Reading a nanobody interface on riboflavin synthase

A tyrosine on a helix of bacterial riboflavin synthase marks this binding site, with hydrophobic side chains and acidic residues nearby. The binder is a nanobody. All structures and binding outcomes here are computed predictions, and none is measured in an assay.

Target sequence: MFTGLIEQVGTIERIERREDGLGIRIRCALHPYKLGESIAVNGTCLTVKSFDEQQFEADASLETIDKTNLDSLEEGDRVHLERALALGDRLGGHMVTGHVDGVGSLIGRTPQGDYIRATFEVPRPLAPFLAPKGSISVNGVSLTVNTVAGTRFDVMLVPYTLDETTFGEMAEGAKVNLEVDILAKYVASLMGKPGVDAPEG

Starting nanobody: QVQLQESGGGLVQAGGSLRLSCAASGITIGSSPVAWYRQTPGKQRERIAIINLRGRIKYVDSVKGRFTISRDDAKNTMYLQMNSLIPEDTAVYYCNLFDPAFTGDGDFWGRGTQVTVSS

Numbering runs sequentially along each chain, with no antibody scheme. That tyrosine is the target's Y160, initially touched by the binder's P33 (CDR1), I50 (CDR2) and F98 (CDR3). Each trial makes substitutions in the template, the best nanobody so far, and is judged against it.

Trial 1. Binder D105, in CDR3, has no stable contact with the target. What would you expect D105L to do to binding?

Result: Probably weaken it, by prediction. The variant cannot be placed on the target with confidence, so no contacts explain the loss. The template stands.

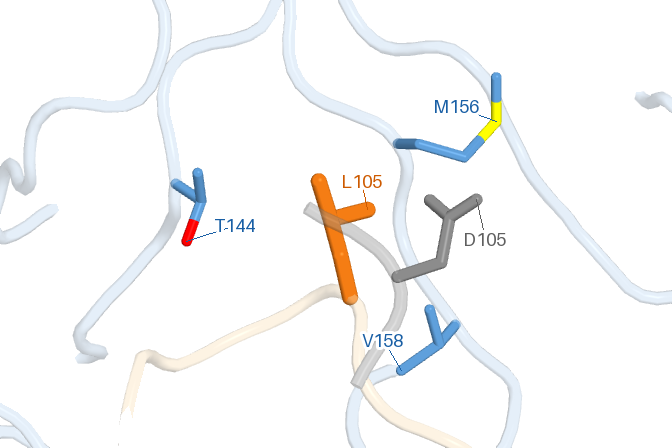
D105L near target T144, M156 and V158, with the old side chain gray, the new one orange and target residues blue. Only one of the repeated predictions is pictured each time, with dashes for its possible hydrogen bonds; the discussion ignores those that don't recur across predictions.

Trial 2. Binder P33 rests on target Y160, and F98 on target V158 and Y160. Is P33A/F98Y positive, negative or null for affinity?

Result: Strongly positive in the prediction, and this becomes the template. Both positions keep their partners. In CDR2, N52 now packs on target Y160 and hydrogen-bonds to target E164, while L53 gains a backbone hydrogen bond with that tyrosine. The pair may seat Y160 better, though neither substitution can be credited alone.

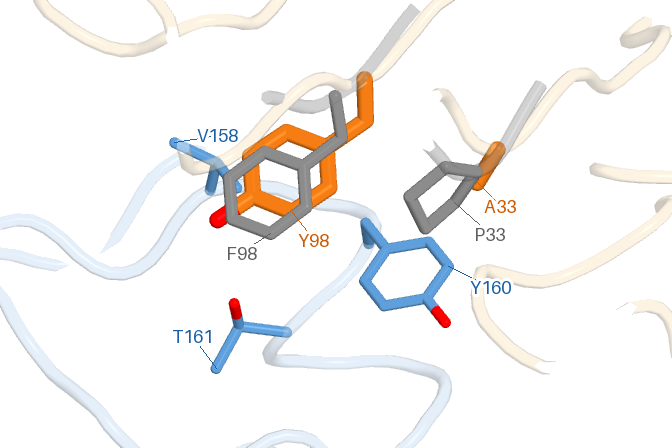
P33A/F98Y with target V158, Y160 and T161.

Trial 3. Binder L53 lies against target L5 and Y160, with that backbone bond to the latter. Is L53W predicted to strengthen or weaken binding?

Result: Predicted to weaken it greatly. W53 keeps target L5 but leaves Y160, and binder N52 loses its hold on target Y160 and E164. The indole is probably too bulky here, and new polar contacts elsewhere do not compensate.

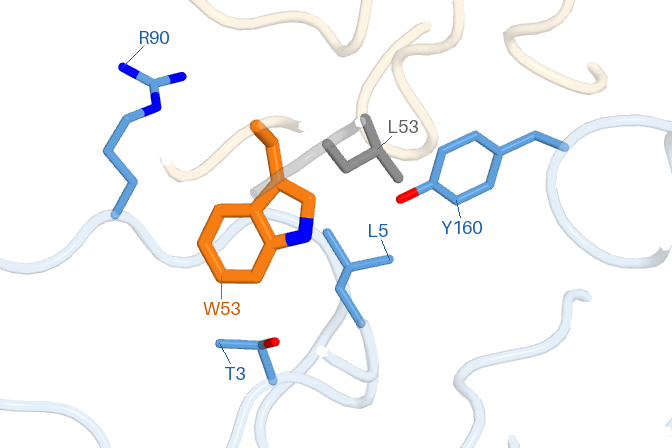
L53W with target T3, L5, R90 and Y160.

Trial 4. The template retains L53 against target L5 and Y160. Will L53F let the binder engage more strongly?

Result: No, predicted binding is weaker. F53 reaches both partners, but the backbone bond and binder N52's contacts disappear. Even this smaller ring seems to crowd the loop.

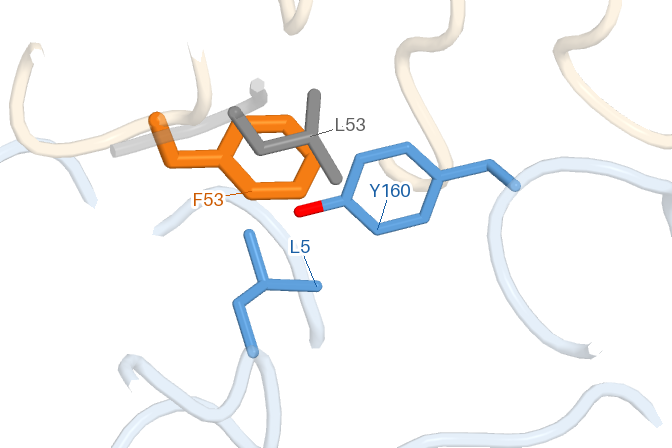
L53F with target L5 and Y160.

Trial 5. Binder L53 and Y98 both touch target Y160, and also target L5 and V158 respectively. What would you expect of L53R/Y98R?

Result: Much weaker predicted binding, with no reliable docked arrangement. Placing positive charges against largely nonpolar surfaces is a plausible cause, but their separate effects are unknown.

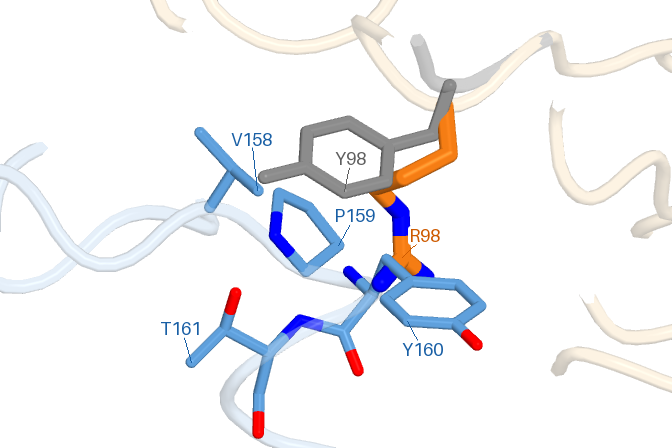
Y98R, with the variant laid onto the earlier design's pose, near target V158, P159, Y160 and T161.

Trial 6. Binder I50 contacts target Y160, and in this template D105 leans on target V158. How would you rate I50V/D105T for affinity?

Result: Null, most likely; the prediction hardly moves and the template stands. V50 only grazes target E164, while T105 meets target Y115. Both changes may be mild, or a loss may cancel a gain.

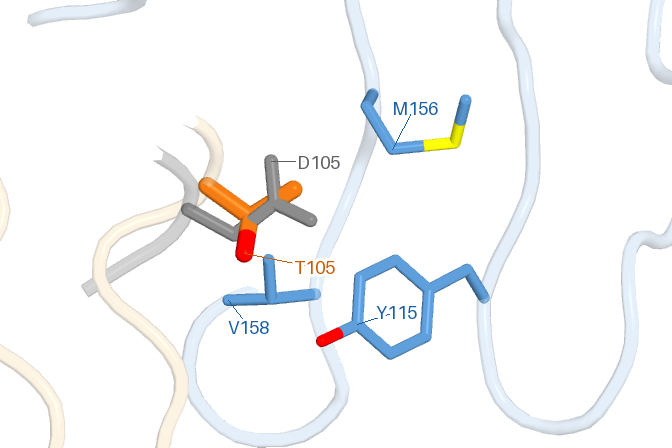
D105T with target Y115, M156 and V158.

Trial 7. Binder D105 still sits against target V158. Is D105L predicted to strengthen or weaken this template's binding?

Result: Predicted to strengthen it, and L105 joins the template. Leucine covers target Y115, M156 and V158, a hydrophobic patch that should suit it better than a carboxylate. The same substitution hurt in trial 1, so its benefit apparently depends on the fit established by P33A/F98Y.

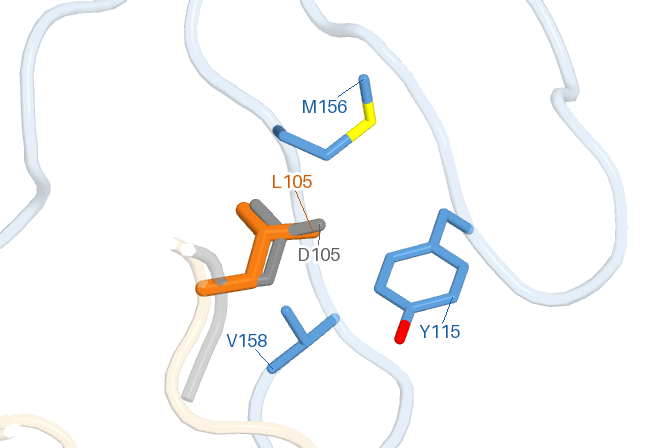
D105L with target Y115, M156 and V158.

Trial 8. In CDR3, P100 touches target L5, while D107 hydrogen-bonds to target Y115 and packs against it and V158. Will P100Y/D107L make the binder engage more strongly?

Result: No, far less strongly in the model. Y100 adds contact with target G93 and a hydrogen bond to target S142. L107 touches target Y115 and P159 but cannot keep the hydrogen bond, and binder R45 loses its salt bridge to target D114. These polar losses, or giving up proline's rigidity, may outweigh the additions.

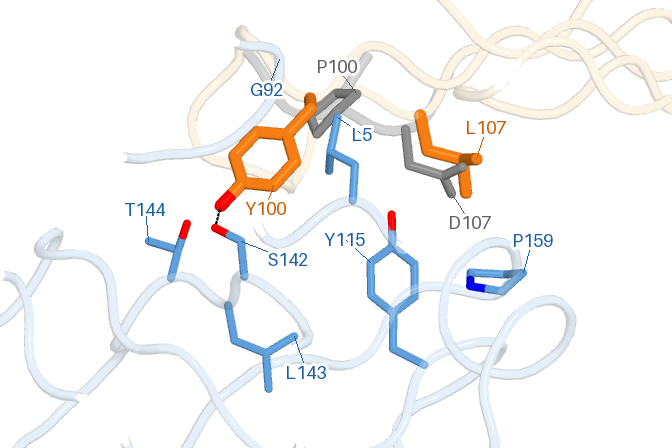
P100Y/D107L with target L5, G92, Y115, S142 and P159.

Trial 9. Binder R54, in CDR2, salt-bridges target E82, lies along E7 and hydrogen-bonds to the L5 backbone. Binder D107 holds target Y115 and V158. What would you expect R54W/D107G to do?

Result: Probably weaken binding, the prediction says. W54 spreads over target L5, I6 and E7 and bonds to the I6 backbone, while G107 has no lasting contact. The added surface apparently cannot repay the lost salt bridge and Y115 bond.

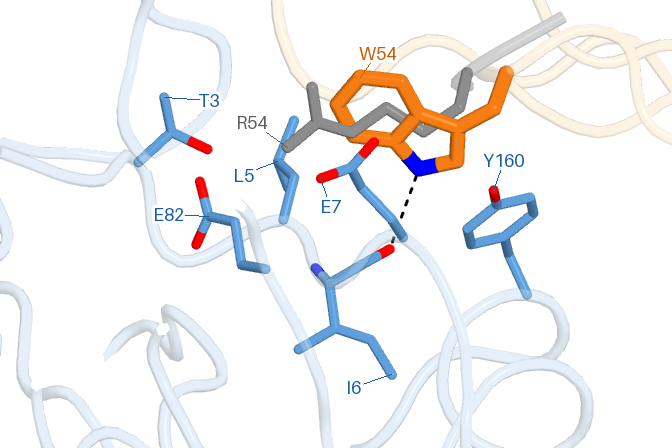
R54W with target L5, I6, E7 and E82.

Trial 10. Binder P100 meets target L5, and L105 covers target Y115, M156 and V158. Is P100F/L105F positive, negative or null for affinity?

Result: Negative, as modelled. F100 extends to target G93 and S142, but F105 retains only target M156. The flat ring may fit that patch less well than leucine, though the proline's removal could also contribute.

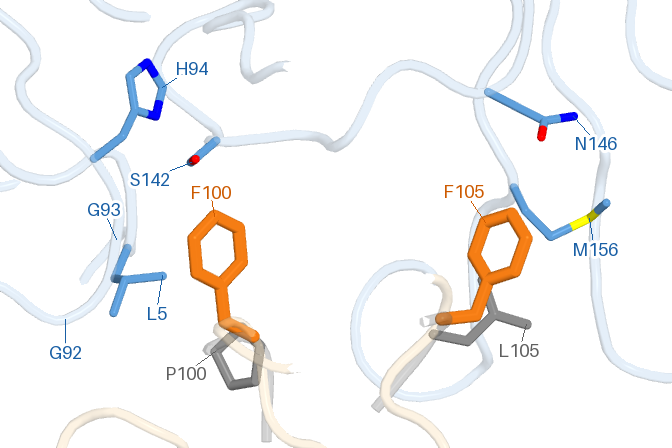
P100F/L105F with target L5, G93, S142 and M156.

Trial 11. Binder N52 touches target Y160 and hydrogen-bonds to target E164, while L53 contacts target L5 and Y160. Is N52Q/L53P predicted to strengthen or weaken binding?

Result: Predicted to strengthen it, and both substitutions enter the template. Q52 keeps the E164 bond and adds one to the backbone of target E7. P53 touches only target L5. Binder S31 now meets target R90, and framework Y37 packs on target P159 and bonds to D163. Glutamine's reach and proline's compact rigidity may together reseat the loop.

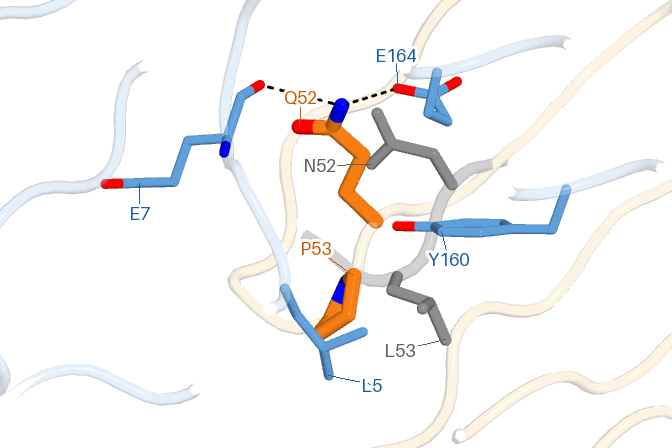
N52Q/L53P with target L5, E7, Y160 and E164.

Trial 12. Binder Q52 links the target's E7 backbone and E164. Will Q52N let the binder engage more strongly?

Result: No, predicted binding falls sharply. N52 merely brushes target E7 and Y160, and binder I50, R54 and D99 also lose contacts. Asparagine, one methylene shorter, seems unable to span the gap. With P53 present, glutamine matters in its own right.

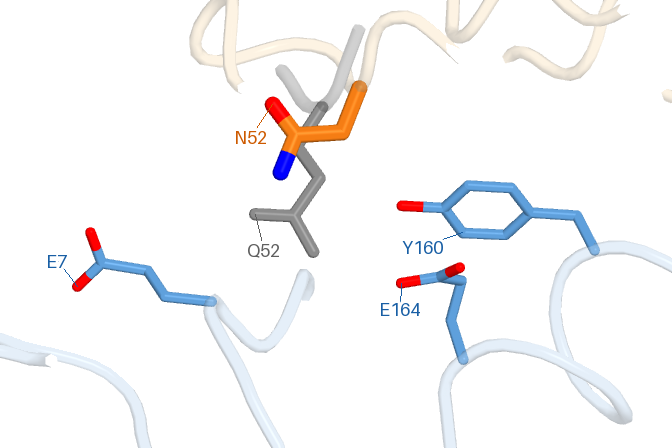
Q52N with target E7, Y160 and E164.

Trial 13. Binder S31, in CDR1, rests on target R90 and hydrogen-bonds to the backbone of target L91. What would you expect S31Q to do?

Result: Probably weaken binding, by the model's estimate. Q31 keeps R90 but loses the L91 bond, and binder Q52 and D99 lose their bonds to the target backbone. A short polar side chain appears to suit this close approach.

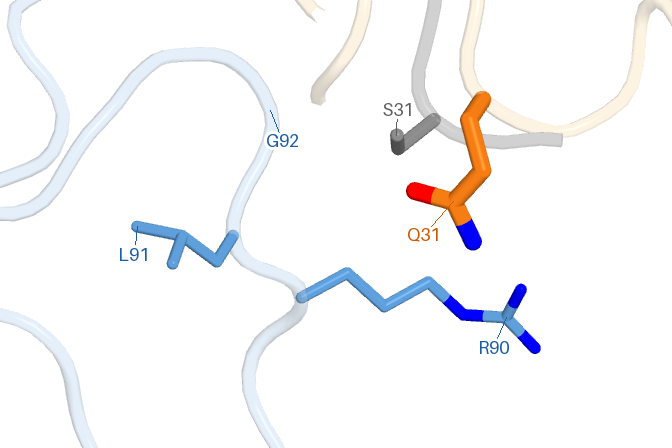
S31Q with target R90, L91 and G92.

Trial 14. Binder G30, in CDR1, skims target R90, and Y98 lies against target V158 and Y160. How would you rate G30Q/Y98V for affinity?

Result: Strongly negative in the prediction. Q30 still only skims R90, while V98 gives up target V158. Hydrogen bonds from binder Y37 and Q52 to target D163 and E7 also go. Valine probably underfills the ring's space, although G30Q may share the blame.

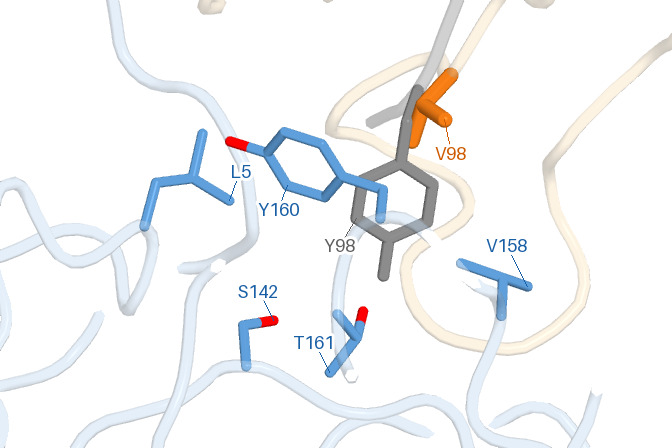
Y98V with target L5, V158, Y160 and T161.

Trial 15. Binder Q52 bonds to target E7 and E164, and P100 sits on target L5 and G93. Is Q52N/P100Y predicted to strengthen or weaken binding?

Result: Predicted to weaken it greatly. N52 loses both bonds, while Y100 adds contact with target G92. Q52N alone already causes a large drop, so this shows only that tyrosine does not rescue it.

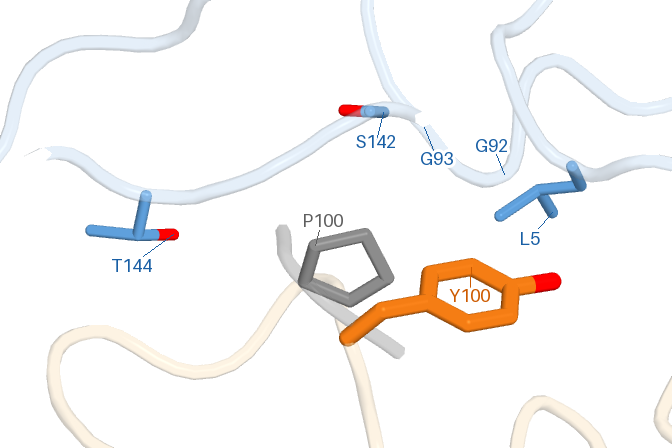
P100Y with target L5, G92, G93 and S142.

Trial 16. Binder R54 now salt-bridges target E7 and E82 and bonds to the backbone of target R83, close to that residue's positive charge. Will R54S let the binder engage more strongly?

Result: No, far less strongly, as computed. S54 has no consistent partner, and binder Q52 loses its bond to target E7. Arginine's reach to the glutamates evidently outweighs any repulsion from R83.

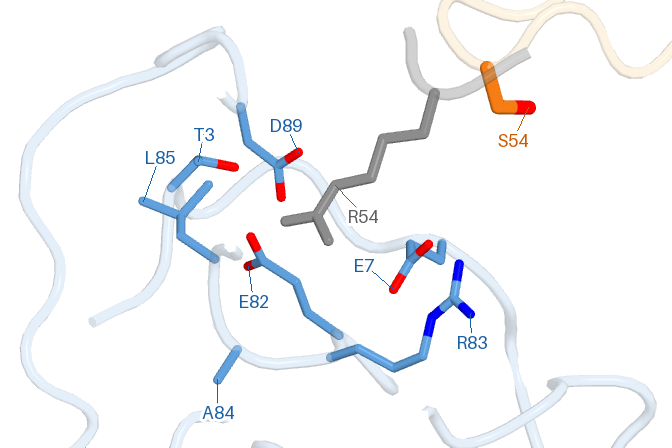
R54S with target E7, E82 and R83.

The best design is the template from trial 11, carrying P33A/N52Q/L53P/F98Y/D105L. Its interface is confidently modelled, and its predicted binding is far better than that of the starting nanobody.

Final nanobody: QVQLQESGGGLVQAGGSLRLSCAASGITIGSSAVAWYRQTPGKQRERIAIIQPRGRIKYVDSVKGRFTISRDDAKNTMYLQMNSLIPEDTAVYYCNLYDPAFTGLGDFWGRGTQVTVSS

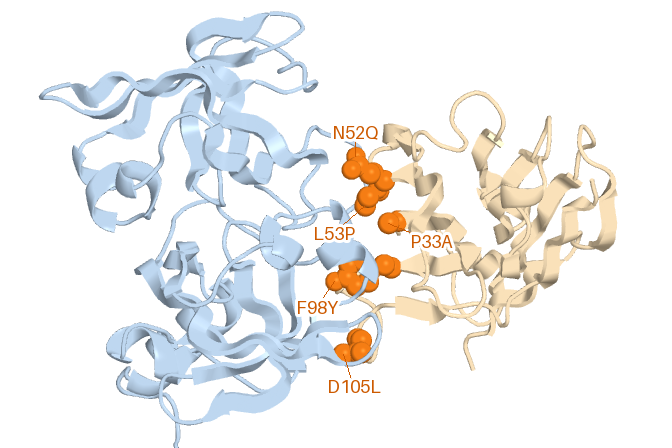
The whole final complex, with the target pale blue, the binder pale orange and side chains that differ from the start as orange spheres.

The predictions favor a close fit around target Y160, with alanine at binder position 33 and tyrosine at 98, tested as a pair and joined by I50. Once that pair is present, leucine at 105 suits the target's hydrophobic patch around Y115 and M156. Target L5 is met by compact prolines at binder positions 53 and 100.

On the polar side, the predictions favor glutamine at binder 52, beside P53, to span target E7 and E164, arginine at 54 for target E7 and E82, and a small serine at 31 for the target's L91 backbone. Binder D107 keeps its bond to target Y115, and R45, R47 and K58 pair with target D114 and E164, though none of these is tested alone.

The predictions argue against aromatic bulk at binder 53, shortening Q52 or R54, and lengthening S31. Variants that put a ring at 100 or replace Y98 or D107 also fare worse, but always alongside another substitution, so those warnings are less certain.